Side-chain swaps in a minibinder against acetolactate synthase

The target was acetolactate synthase from Bacteroidota, possibly a single domain of it.

Target sequence: MKTIKQISIFLENQRGKLSDILTALKDENIEIQAASVADTIDYGILRLITSNQVKASELLSAKGHLVIINEVLAIEVESDTAAFANAIDVLTSGGCTINYLYTFHKAGKLVLIIRPSNLEKAEKVALSNGLNLIRGWE

Starting binder sequence: MSEEKKEEFADALVRFLSKQLGLNEQQEEVLARMLRRQIRRFGSLEEFYYRTVAEFGVDPEAGKEVLEEFLRQ

Predicted structure:
């Protein structure tokens, strides 16, 4: 499958925990390329795309954080609203449900990070409709 | 549904997820505290189950027997 790794970190109490995570990544020269924070009543979820997902995951797990690696789609589009909308329309018209989405810019393009409810289906829909699924960037 | 039943279900789900995700003891304890708190806000074991496995990227069919055992109670 054409997916990338995302780190999800579950935060029981966000006071000081985000700063600790950022410091640990900084100290190991791991760059954050995209981040998303979801907050529930009882805990937060920090979702990260970094320059080294394996090292980041191992480092944070060793510090006792509840860390998992999820597979997500990374769809590269032109950096404009029409391209964004088209990518979403392709997935939704193809019967895909998007659980969450966030974006970042790289080299003048927009990268959509998407976690669909059915990863295999969404990959097939994206590829069948000519969306640019990427596995990495520089 | 009783708080005791909710706690028992949360503990069963923790064991299932810990095995699926390969969690160490410290991570499992974090998960246990999270799920015991979160389940108190749900009135449906089914809703809690499906939402939780989705959050952790676990196949809902893999743990369906855990859910079904508690629904029969």
């Amino acid at each position: 499958m054409k997916t990338i790794k995302q780190i999800s970190i579950f935060l029981e109490n966000q006071r000081g925990k985000l700063s600790d995570i950022l410091t640990a990544l900084k100290d190991e020269n791991i760059e954050i390329q995209a981040a998303s924070v979801a907050d529930t009543i009882d805990y937060g979820i920090l979702r990260l795309i970094t320059s080294n997902q394996v090292k980041a995951s191992e480092l944070l797990s060793a510090k006792g954080h509840l860390v998992i690696i999820n597979e997500v789609l990374a769809i590269e589009v032109e950096s404009d609203t029409a391209a964004f909308a088209n990518a979403i329309d392709v997935l939704t018209s193809g019967g895909c449900t998007i659980n969450y989405l966030y974006t970042f810019h790289k080299a003048g393009k927009l990268v959509l990070i998407i976690r669909p409810s059915n990863l295999e289906k969404a990959e097939k829909v994206a590829l069948s409709n000519g969306l640019n699924l990427i596995r990495g960037w520089e | 549904m009783s708080e005791e039943k909710k706690e028992e279900f949360a503990d069963a789900l923790v064991r299932f997820l810990s095995k699926q995700l390969g969690l160490n003891e410290q991570q499992e304890e974090v998960l246990a505290r999270m799920l015991r708190r979160q389940i108190r806000r749900f009135g449906s074991l089914e809703e809690f189950y499906y939402r939780t496995v989705a959050e952790f990227g676990v196949d809902p069919e893999a743990g369906k027997e855990v859910l079904e055992e508690f629904l029969r109670q």

All structures and effects on binding described here were computed predictions, not measurements.

In round 1, Q38->S raised the predicted affinity. Q38, in the binder's second helix, had hydrogen-bonded to and rested against target Y43. The serine made both kinds of contact with target D42 instead, suggesting that a short hydroxyl side chain was well placed for that carboxylate. The swap was kept.

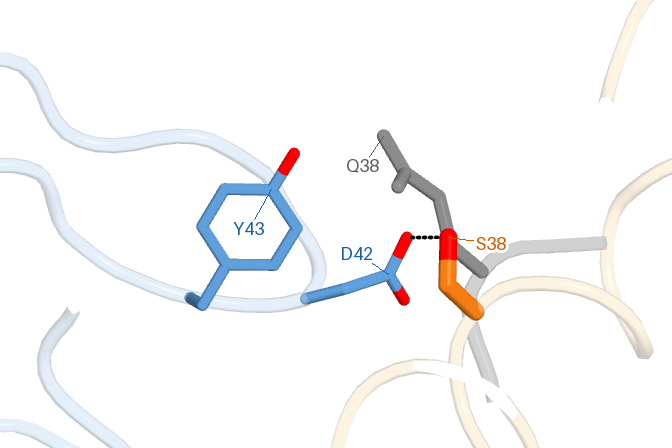
Q38->S beside target D42 and Y43, with the old side chain in gray, the new one in orange and target residues in blue. In every panel, a dashed line is a polar contact in that particular model; the text goes by what most predictions agree on, which may be fewer bonds.

In round 2, V30->I + M34->L looked like a further improvement in the model, and both second-helix swaps were carried forward. I30 lay against target E12 and L66, as the valine had. L34 retained the methionine's contacts with target F10, E12 and Y43 but no longer reached L66. The branched side chains may have fitted this surface more snugly, although neither could be credited alone.

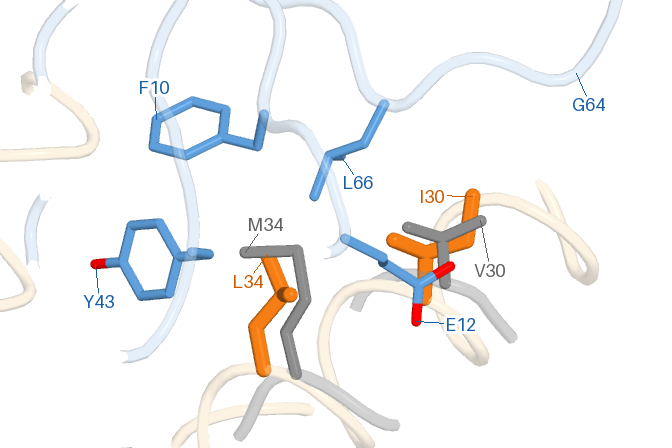
V30->I + M34->L with target F10, E12, Y43, G64 and L66.

In round 3, Q27->L gave a weaker predicted binder than the best design so far and was dropped. Q27, in the second helix, had hydrogen-bonded to target S61 and the backbone of H65 while touching L66. Leucine touched target G64 and L66 but could form neither bond, and binder Q26 lost contact with G64. The nonpolar contact apparently did not make up for those losses.

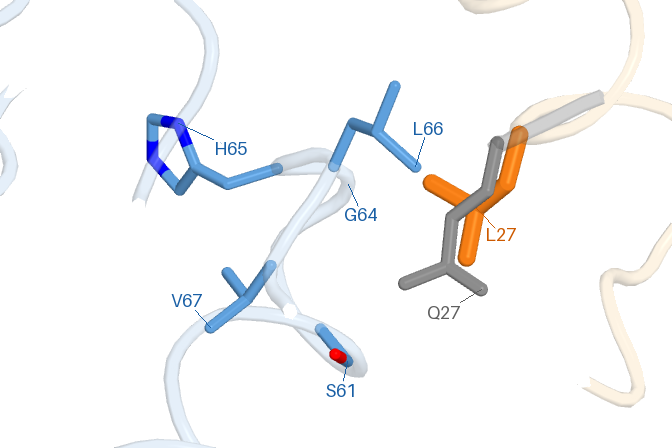
Q27->L with target S61, G64, H65, L66 and V67.

In round 4, the computed effect of R41->I + F56->Y was unfavorable, and the pair was discarded. At the binder's position 41, in the second helix, isoleucine still touched the target's own I41 but gave up the arginine's salt bridge to D42. In the third helix, Y56 kept the phenylalanine's contacts with target F10 and I68 but not L66. Either the lost charge pair or a hydroxyl brought to a hydrophobic patch could have been responsible.

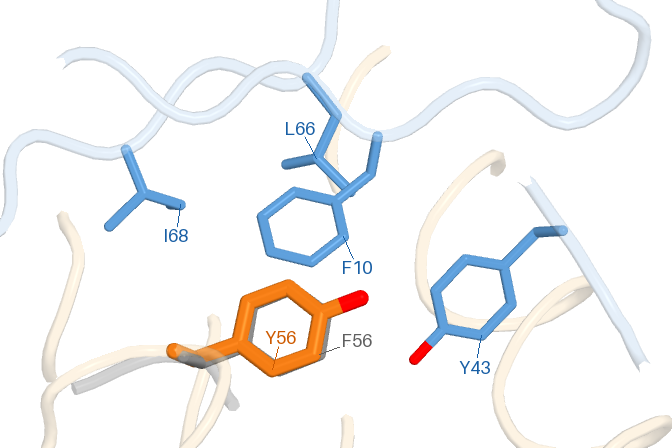
F56->Y with target F10, Y43, L66 and I68.

In round 5, predicted binding after L23->A was weaker, so leucine stayed. L23, in the loop between the binder's first two helices, had leaned on target L66. Alanine, presumably too short to sustain this hydrophobic pairing, made no stable contact with the target.

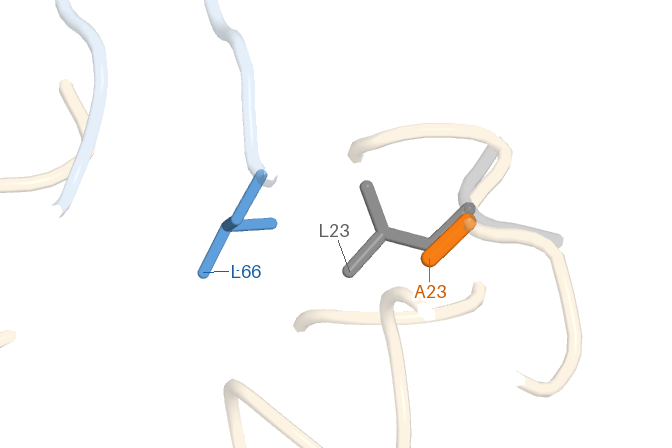
L23->A beside target L66.

In round 6, G57->E left modelled binding about unchanged and was not adopted. The glycine, in the loop after the third helix, had only grazed target N70 and R115. Glutamate hydrogen-bonded to target N70 and Y100 and formed a salt bridge with R115. However, binder L34 lost contact with target F10, F56 with I68, and R37 with the D42 backbone, which may have cancelled the gains.

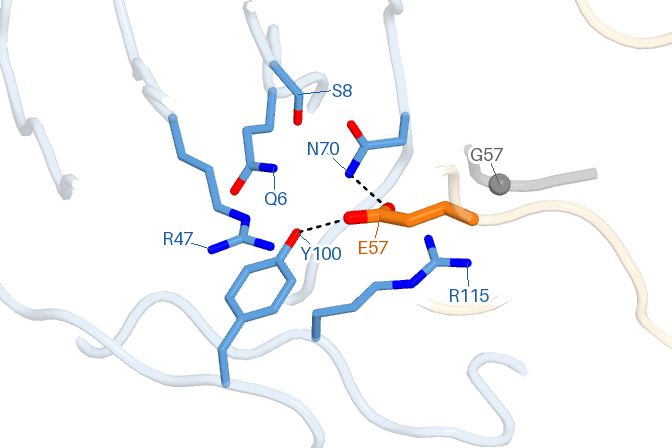
G57->E with target Q6, S8, R47, N70, Y100 and R115.

In round 7, E55->D raised the expected affinity and joined the best design so far. The aspartate, in the third helix, kept the glutamate's hydrogen bond to target Y43 and also settled against Y43 and I45. The backbones of binder F56 and G57 gained hydrogen bonds to target N70 and R115, respectively, while binder Q26 and L34 lost contact with G64 and F10. The shorter side chain probably let this end of the helix sit closer to the target's strands.

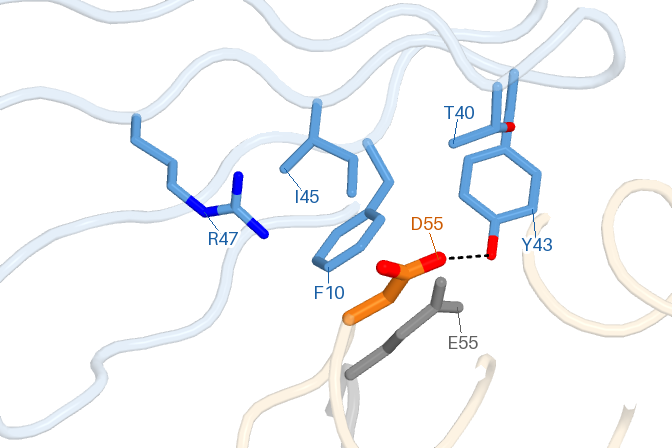
E55->D with target F10, T40, Y43, I45 and R47.

In round 8, L34->N + A54->S looked like a large step backward in the prediction, and neither swap was kept. N34 hydrogen-bonded to target E12 and touched F10, but lost the leucine's contact with Y43. Position 54, in the third helix, only brushed target N99 with either residue. Binder Q27 lost its bond to target S61, though I30, R51 and F56 picked up contacts. A polar amide among aromatic rings was a plausible cause, but the serine's share was not isolated.

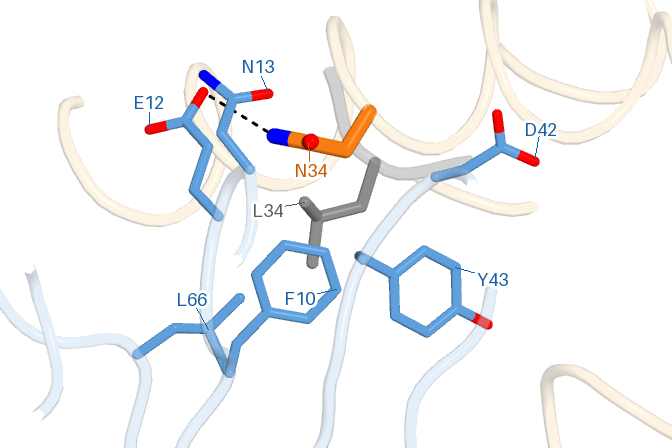
L34->N with target F10, E12, N13, D42, Y43 and L66.

In round 9, the binder with L31->A was predicted to be comparable to the best design so far, which remained in place. Alanine gave up most of this second-helix leucine's contact with target L66. Meanwhile, binder F56 reached L66, and L34 and D55 reached target F10, so other side chains may have compensated.

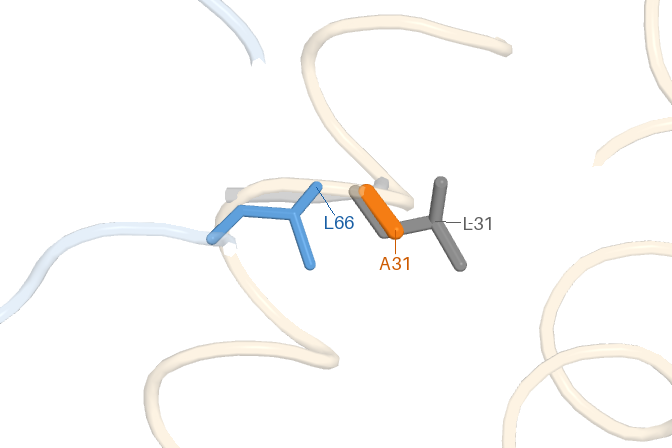
L31->A beside target L66.

In round 10, the computed effect of L21->F was favorable, and the swap was retained. Both residues, in the binder's first helix, rested on target I68. No new partner appeared to explain the gain, although the broader aromatic ring may have covered that hydrophobic side chain more fully.

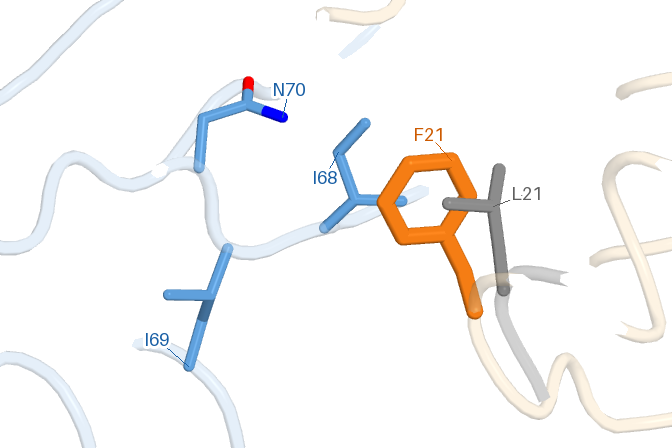
L21->F with target I68, I69 and N70.

In round 11, predicted binding after L23->Y was much weaker, and the swap was rejected. Tyrosine kept the contact with target L66 and added a hydrogen bond to the V67 backbone, while binder Q27 gained contact with target G64. Farther away, the backbone of binder D55 lost a hydrogen bond to target R47. The bulky ring may have shifted the binder, but the contacts did not fully explain so large a decline.

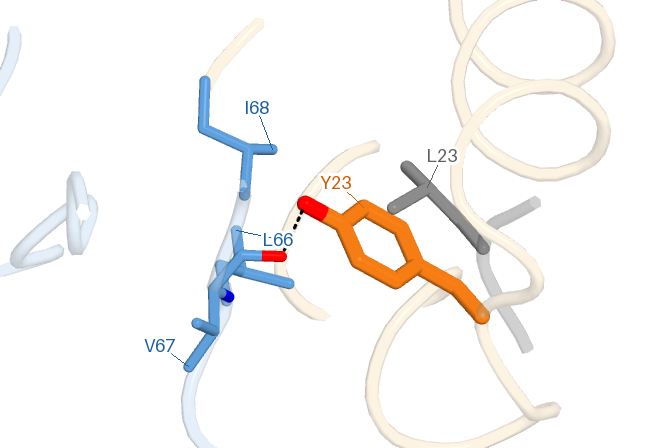
L23->Y with target L66, V67 and I68.

In round 12, L31->A + D59->S left modelled binding essentially untouched, and the pair was set aside. A31 again scarcely reached target L66, binder F56 again took up contact there, and Q26 touched target G64. Position 59, in the loop before the fourth helix, only skimmed target R115 and S117 as either aspartate or serine, consistent with a minor role.

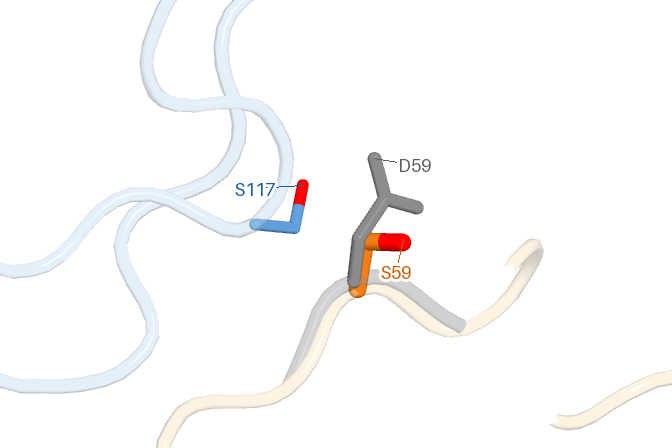
D59->S beside target S117.

In round 13, the expected affinity held steady with L34->I, and leucine was retained. Isoleucine lay against the same target residues, E12 and Y43. The site seemed to accept either branching pattern in a nonpolar side chain of this size.

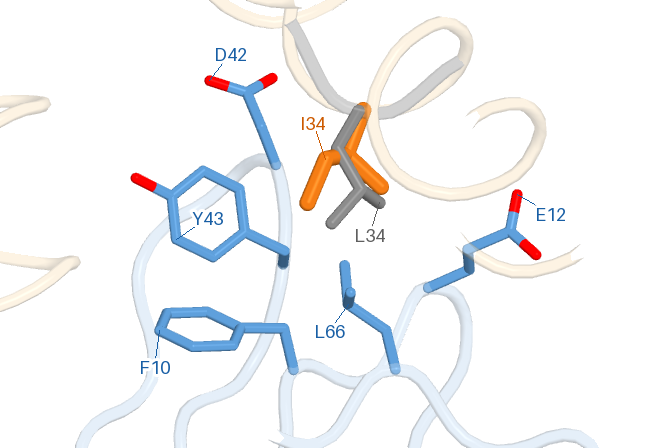
L34->I with target F10, E12, D42, Y43 and L66.

In round 14, F21->G looked like a step backward in the model and was discarded. Without a side chain, the position lost its hold on target I68, and glycine may also have loosened the first helix. Together with round 10, this suggested that hydrophobic bulk was useful here.

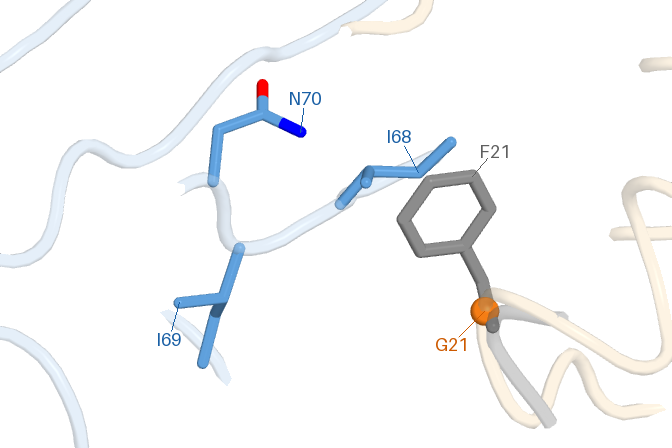
F21->G with target I68, I69 and N70.

In round 15, L34->Q gave a weaker predicted binder than the best design so far and was not kept. Glutamine stayed against target Y43 but lost the contact with E12. As a single swap, it supported the inference from round 8 that a polar amide suited this site less well than leucine or isoleucine.

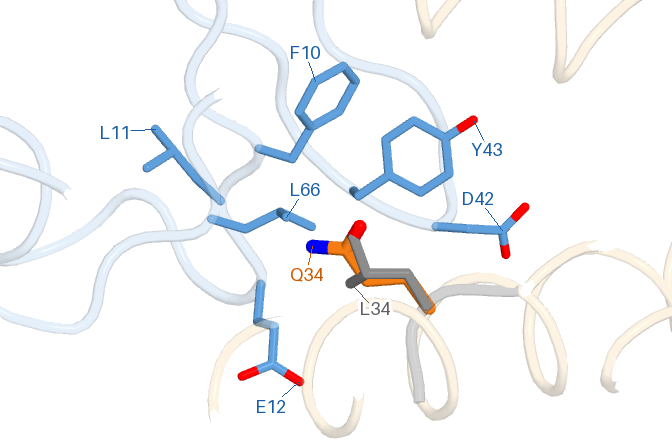
L34->Q with target F10, L11, E12, D42, Y43 and L66.

In round 16, the computed effect of R37->T was negligible, and arginine stayed. R37, in the second helix, had hydrogen-bonded to the backbone of target D42, whereas threonine made no lasting contact. The bond apparently contributed little, perhaps because water could readily replace it.

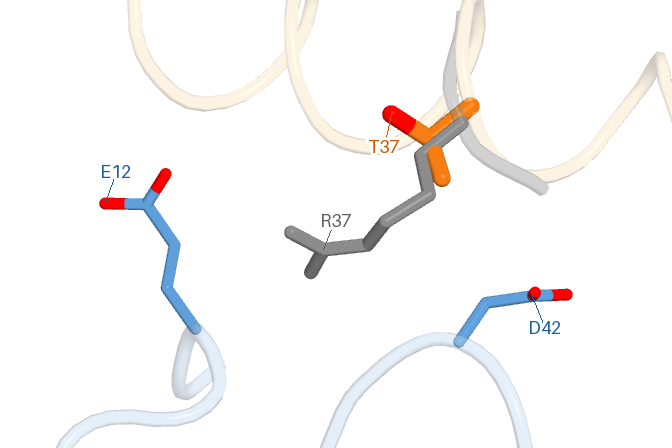
R37->T with target E12 and D42.

In round 17, predicted binding after L23->A + D55->S was weaker, and both swaps were dropped. A23 again lost contact with target L66. S55 made only glancing contacts, giving up the aspartate's hydrogen bond to target Y43, its close fit against Y43 and I45, and the backbone bond to R47. Binder R37 gained a salt bridge to target E12, and R41 gained contact with D42. Because L23->A had been unfavorable alone, the cost of the serine remained uncertain.

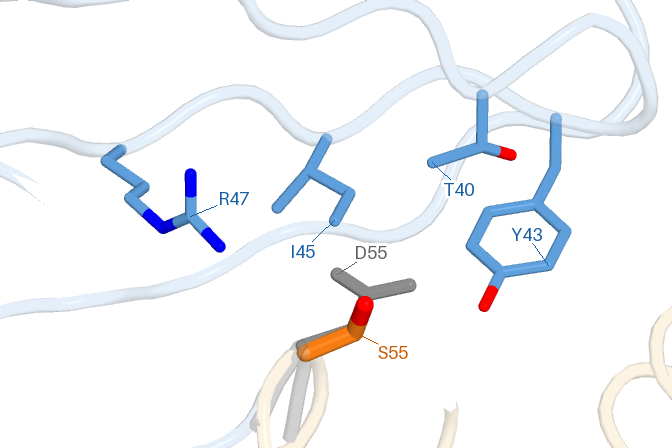
D55->S with target T40, Y43, I45 and R47.

In round 18, G57->Y compromised modelled binding, so glycine remained. Tyrosine spread across target N70, Y100 and R115, and binder Q26 touched G64. However, the backbone hydrogen bonds from binder position 57 to target R115 and from D55 to R47 disappeared. As with glutamate in round 6, a side chain here seemed to disturb other contacts, and tyrosine offered no salt bridge in return.

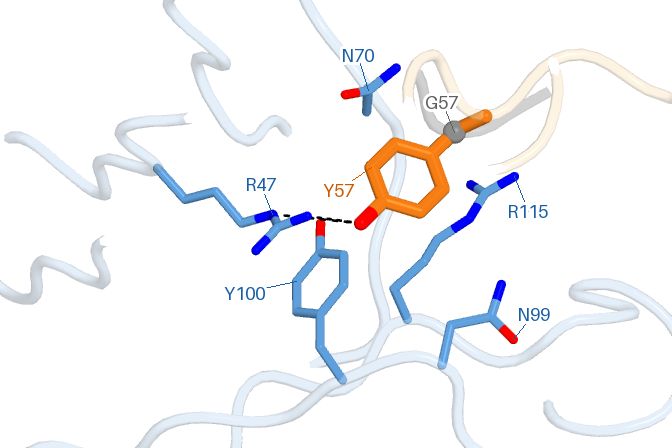
G57->Y with target R47, N70, N99, Y100 and R115.

In round 19, the expected affinity held steady with Q27->G + P60->A, and the pair was not adopted. G27 lost the bonds to target S61 and H65 and most of the contact with L66. In the fourth helix, P60 had barely met target S117, whereas A60 formed a backbone-to-backbone hydrogen bond with it, perhaps using the amide hydrogen that proline lacks. Binder D59 also gained contact with S117 and a bond to the backbone of target L119. These gains may have offset the loss at position 27, but the swaps were not tested separately.

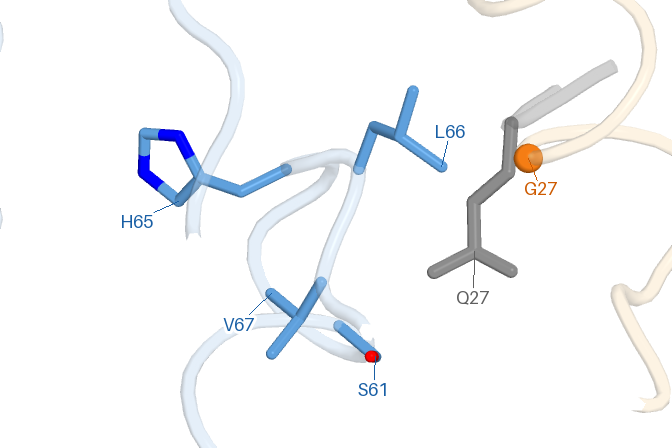
Q27->G with target S61, H65, L66 and V67.

The best design overall was the one reached in round 10, carrying L21->F + V30->I + M34->L + Q38->S + E55->D. It was predicted to bind far better than the starting design, and its interface was modelled with confidence.

Final binder sequence: MSEEKKEEFADALVRFLSKQFGLNEQQEEILARLLRRSIRRFGSLEEFYYRTVADFGVDPEAGKEVLEEFLRQ

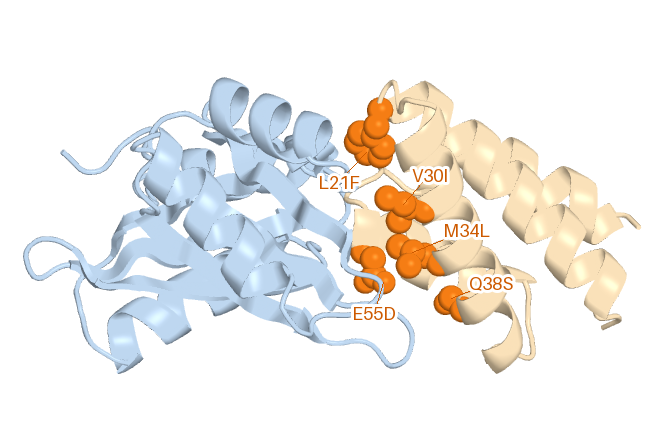
The final complex, with the target in pale blue, the binder in pale orange and side chains that differ from the start as orange spheres.

Overall, the predictions favored hydrophobic cover over target F10, Y43, L66 and I68. On the binder, this meant phenylalanine at 21, leucine at 23 and leucine or isoleucine at 34, alongside I30 and F56, whose individual contributions were not isolated. Around that patch they favored short polar side chains, with serine at 38 for target D42 and aspartate at 55 for target Y43. Glycine at 57 accommodated the backbone bonds to target R47, N70 and R115. Q27 and R41 appeared worth keeping for their bonds to target S61, H65 and D42, though the evidence for R41 came from a paired swap. Positions 31, 37 and 59 tolerated smaller residues.

The predictions disfavored glycine at 21, alanine or tyrosine at 23, leucine at 27, polar amides at 34 and tyrosine at 57. Added contacts did not reliably improve predicted binding when existing ones were lost elsewhere.